Interviewer: The target is glucokinase from Actinomyces: MAARWAVGVDVGGTTIKTVVSNAAGQAVLRRTDPTPHGAQEVVATVARVVSEVDADLEAGRVREGARALAPEEVVHPVGVDVPGIVDEDAGVAVLSVNLGWGRVPMRLDLERALGRPVSLGHDVRSGAWAESRWGAAGPHCVYLALGTGLAAAVVLDGRPVVSGGWAGEVGQMLVPDPDSPGSLARLEDVVSAGALARRWARSRPAGTRGRVVEEGALGVLREVERGDAEAARVWDTGLDALAELVARTACLLGPVDVVIGGGLAGAGRARLVEPLRNRVADLLTVCPPPRVLVAGLGPWSQALGSAGRALAASGEGG

The starting design is a 63-residue minibinder: MLSDEDARKLFKYLFKLLESDSEDDKRLARRAIREFLRMYDSDNDSPTIKELKKQGRKYLDSR

All structures and binding outcomes here are computed predictions, not assay measurements.

What does the binder swap E35K do?

Designer: E35, on the binder's second helix, rests against target V97. The variant ranks lower, so glutamate stays. Lysine still reaches V97, but binder R31 loses contact with target I85. The charge reversal may be unfavorable beside the binder's own R31, R34 and R38.

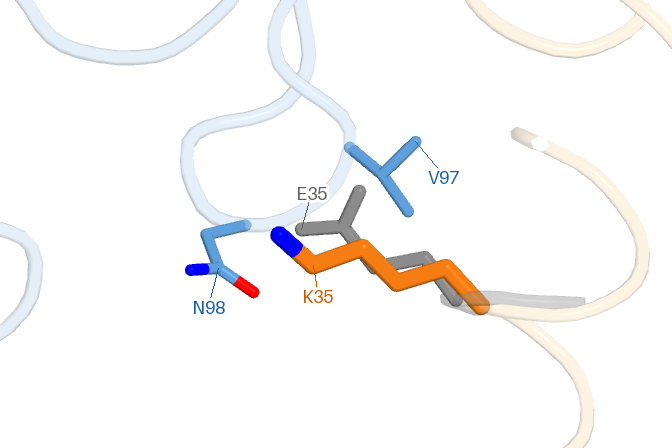
E35K near target V97 and N98, with the old side chain gray, the new one orange and target residues blue. These views use one predicted model apiece and draw its polar contacts as dashes; the text goes by what most predictions agree on, which may be fewer bonds.

Interviewer: What about D24G?

Designer: D24, also on the second helix, has no consistent contact with the target. Predicted binding is essentially unchanged, and the swap is not kept. Glycine makes no lasting contact either, which probably explains the indifference.

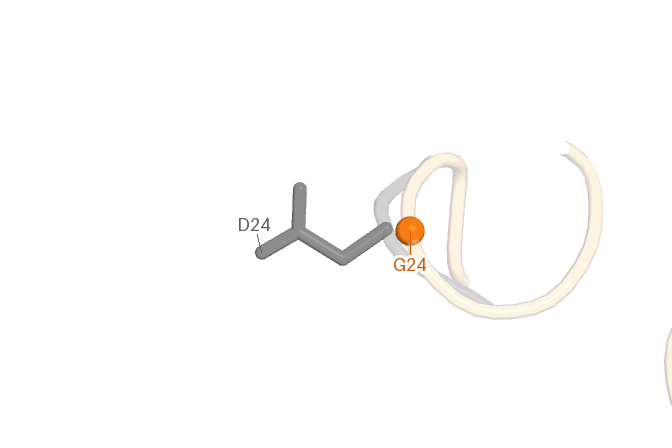
D24G, with no target residue close enough to be drawn.

Interviewer: And L28P?

Designer: L28 sits on the same helix, against target I85 and L95. This variant ranks far lower and is dropped. It has no reliable predicted placement on the target. Proline likely distorts the helix while also removing leucine's hydrophobic contacts.

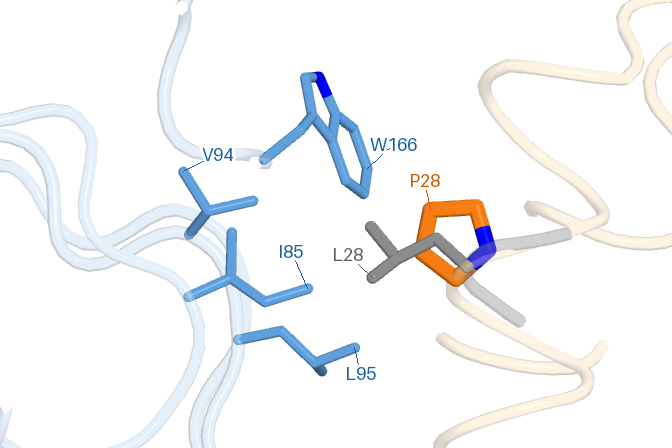
L28P with target I85, V94, L95 and W166.

Interviewer: How does Y13F fare?

Designer: Y13, on the first helix, touches target L95, G102 and R103. The variant is predicted to bind more tightly and becomes the parent sequence, on which further swaps are made. F13 keeps G102 and R103 but not L95. Elsewhere, binder D25 gains a salt bridge to target R103, binder M39 reaches target V97, and binder L28 loses target I85. Removing the hydroxyl may let the helices settle differently against this surface.

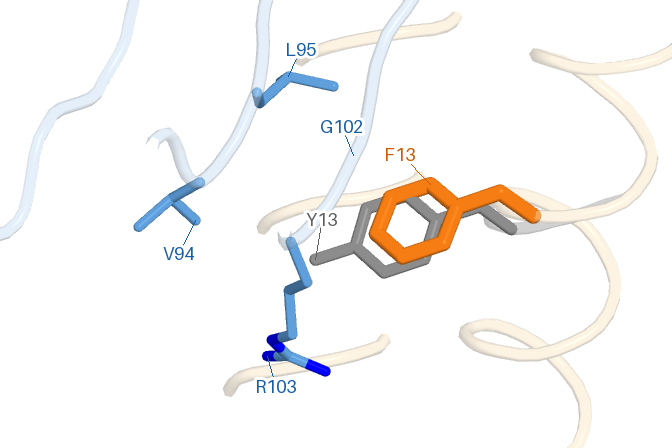
Y13F with target V94, L95, G102 and R103.

Interviewer: What does E35K do with F13 in place?

Designer: E35 still lies against target V97. The swap again ranks lower and is left out. Lysine keeps that contact, so the contacts don't explain the result, though charge remains a plausible cause.

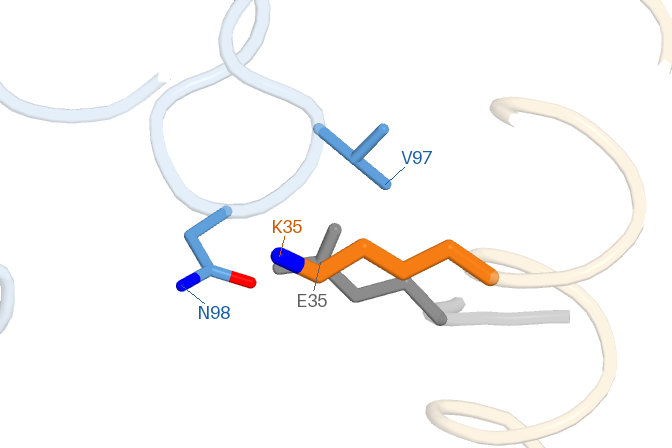
E35K with target V97 and N98.

Interviewer: And L28P on this parent sequence?

Designer: Here L28 touches target L95. With proline, the binder is predicted to bind far more weakly, so leucine stays. Again no dependable bound arrangement emerges, consistent with proline lacking the backbone NH that a helix uses for hydrogen bonding.

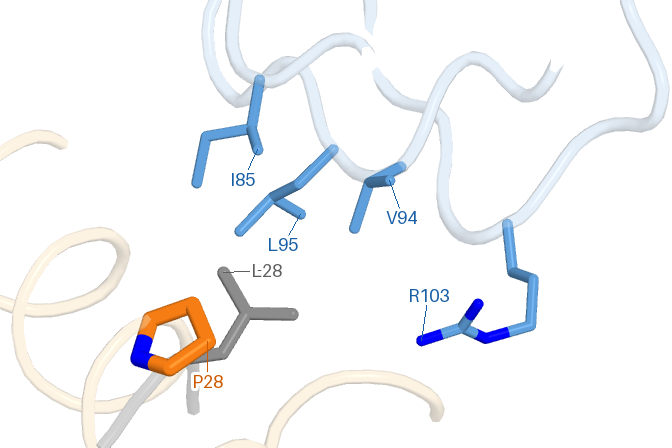
L28P with target I85, V94, L95 and R103.

Interviewer: What happens with M39I?

Designer: M39, on the second helix, contacts target V97 and N98. The variant ranks about level with the parent sequence, which is retained. Isoleucine touches only N98, suggesting that the V97 contact from this position matters little.

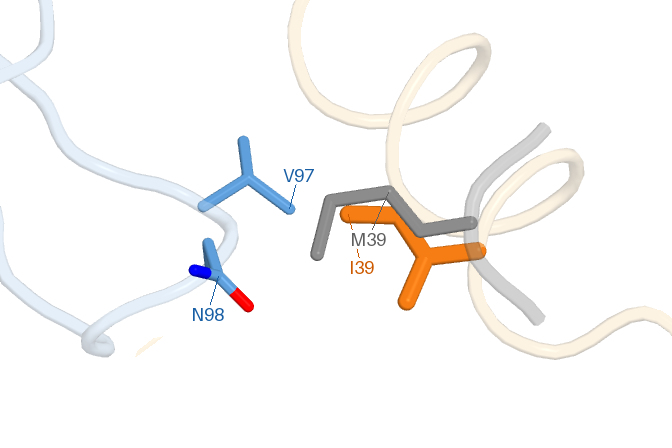
M39I with target V97 and N98.

Interviewer: What about L2N?

Designer: L2, in the binder's opening loop, nestles against target H37, L99 and G100. The variant ranks far lower and is discarded. Asparagine touches H37 and hydrogen-bonds to it, but loses L99 and G100. The polar bond apparently cannot replace leucine's hydrophobic fit.

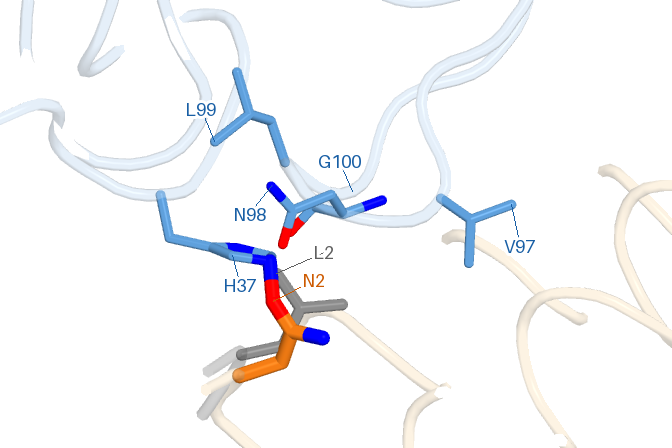
L2N with target H37, V97, N98, L99 and G100.

Interviewer: And D6Q?

Designer: D6, on the first helix, only grazes target H37. This variant ranks higher, so Q6 joins F13 in the parent sequence. Glutamine lies against H37 and hydrogen-bonds to its backbone. Its extra length probably supplies the reach, and its amide can donate a hydrogen bond, which a charged aspartate side chain cannot.

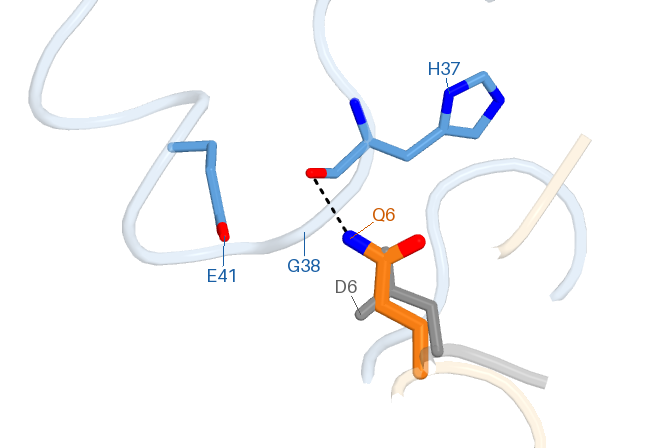
D6Q with target H37, G38 and E41.

Interviewer: How does L28W compare?

Designer: In the current parent sequence, L28 contacts target I85 and L95. The variant is predicted to bind more weakly and is not carried forward. Tryptophan keeps I85 and trades L95 for target G165, W166 and E169. Binder F13 and L14 now meet target L95, and binder D24 meets W166. However, binder Q6 no longer rests against target H37, and binder R31 loses I85. The bulky ring seems to shift the interface, and the new contacts do not appear to compensate.

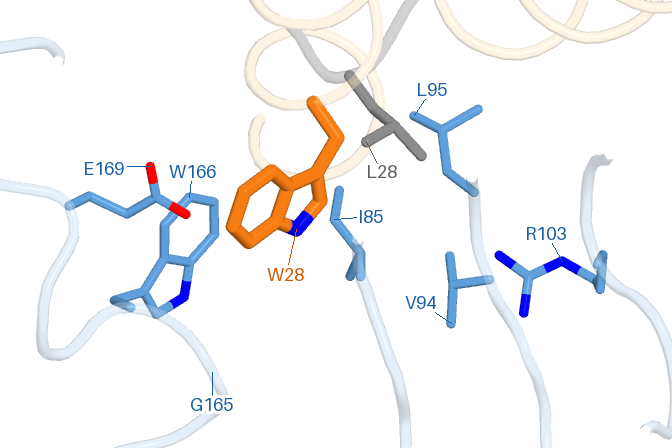
L28W with target I85, V94, L95, R103, G165, W166 and E169.

Interviewer: What does M39I do now that Q6 is present?

Designer: M39 again touches target V97 and N98. The ranking hardly moves, and methionine stays. This time isoleucine keeps both contacts, so either hydrophobic side chain seems to serve.

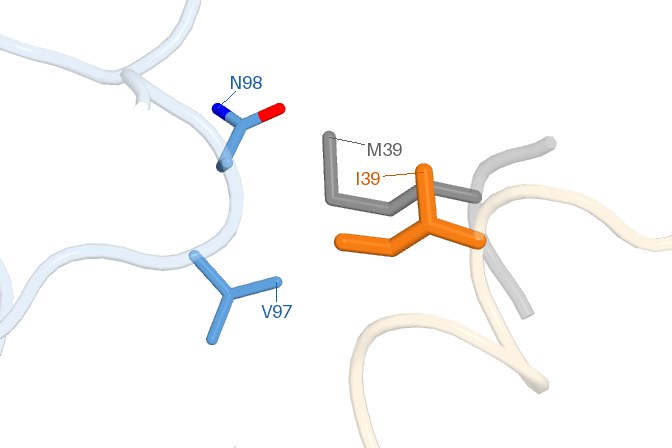
M39I with target V97 and N98.

Interviewer: What about R31F?

Designer: R31, on the second helix, lies against target I85 and Q172 and forms a salt bridge with target E169. Phenylalanine ranks higher and enters the parent sequence. It keeps Q172 and gains target L95, giving up I85 and the bridge.

Nearby charges rearrange too. Binder E35 gains a salt bridge to target R186, though it also nears the like-charged target E188. Binder R34 moves off R186, and binder R38 loses its bridge to target D189. The benefit may come from covering L95 with a nonpolar ring, from better charge pairing at R186, or both.

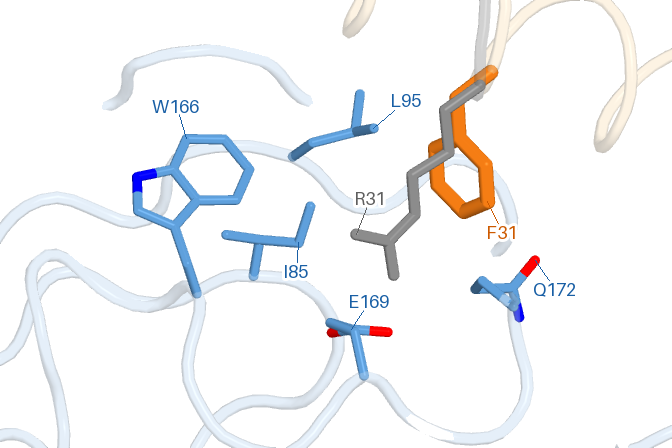
R31F with target I85, L95, W166, E169 and Q172.

Interviewer: And L28K?

Designer: L28 now sits against target V94 and L95. The lysine variant is predicted to bind far more weakly, leaving the parent sequence unchanged. K28 touches target V94 and W166, and both it and binder F31 lose L95. A charge is probably costly on this nonpolar patch. Taken with proline and tryptophan, this suggests the position suits a medium-sized, helix-friendly hydrophobic residue.

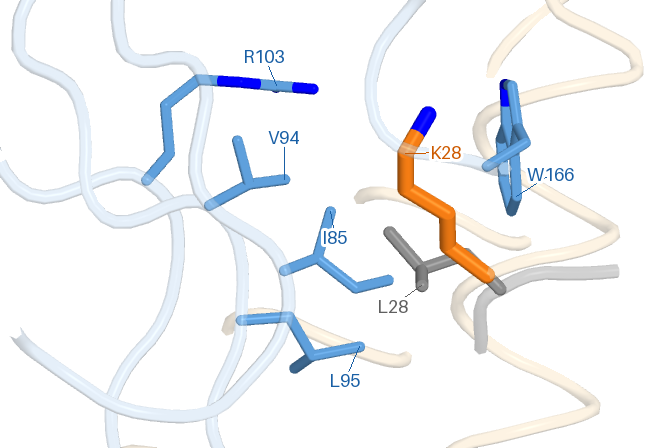
L28K with target I85, V94, L95, R103 and W166.

Interviewer: What happens with L14R?

Designer: L14, on the first helix, only brushes target L95. The variant ranks far lower and is set aside. The prediction finds no convincing way to dock it. So slight a contact doesn't explain the drop, but leucine may help hold the binder's helices together, where a long, charged arginine would fit poorly.

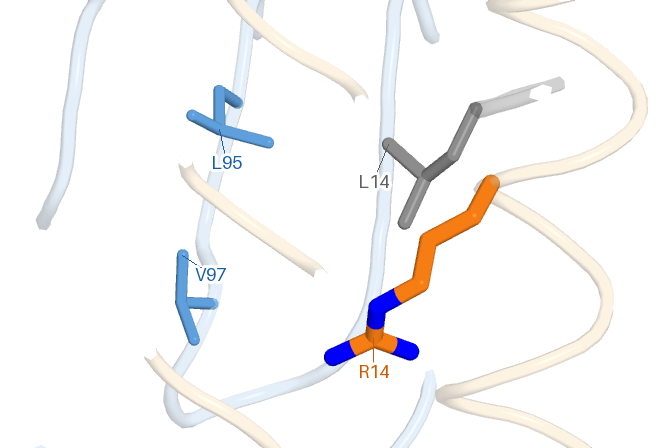
L14R with target L95 and V97.

Interviewer: How does A32L fare?

Designer: A32, on the second helix, touches target L95. Predicted binding is far weaker, so alanine stays. The variant has no trustworthy bound position. Alanine probably occupies a tight space, and leucine's bulk may prevent the helix from lying close to the target.

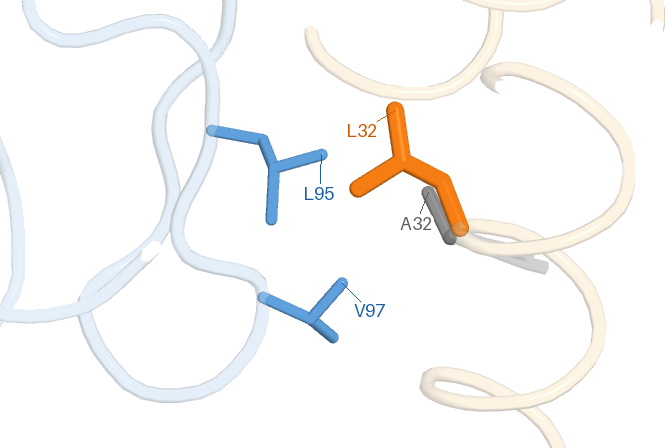
A32L with target L95 and V97.

Interviewer: Which design ranks highest overall?

Designer: Y13F/D6Q/R31F, which ranks far higher than the starting design and has a confidently predicted interface. Its sequence is: MLSDEQARKLFKFLFKLLESDSEDDKRLARFAIREFLRMYDSDNDSPTIKELKKQGRKYLDSR

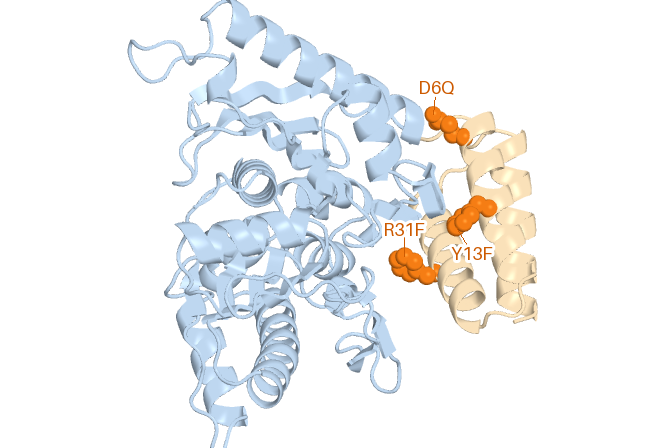
The whole final complex, with the target pale blue, the binder pale orange and the Y13F/D6Q/R31F side chains as orange spheres.

Interviewer: What does this target want from a binder?

Designer: The predictions favor a closely fitted hydrophobic face over the target stretch from V94 to R103. Binder L28, F31 and A32 gather around target L95, with a medium aliphatic side chain favored at 28, an aromatic ring at 31 and a small residue at 32. Binder L10, F36 and M39 cover target V97, although 10 and 36 are untested and 39 also accepts isoleucine. At binder position 13, phenylalanine is preferred to tyrosine against target G102 and R103.

Around target H37, the predictions favor a hydrophobic binder L2 that also reaches target L99 and G100, and a glutamine at 6 that bonds to the H37 backbone. The binder's acidic D25 and E35 pair with target R103 and R186, respectively.

On the binder, they argue against proline, lysine or tryptophan at 28, extra bulk at 32, a small polar residue at 2, and positive charge at 14 or 35.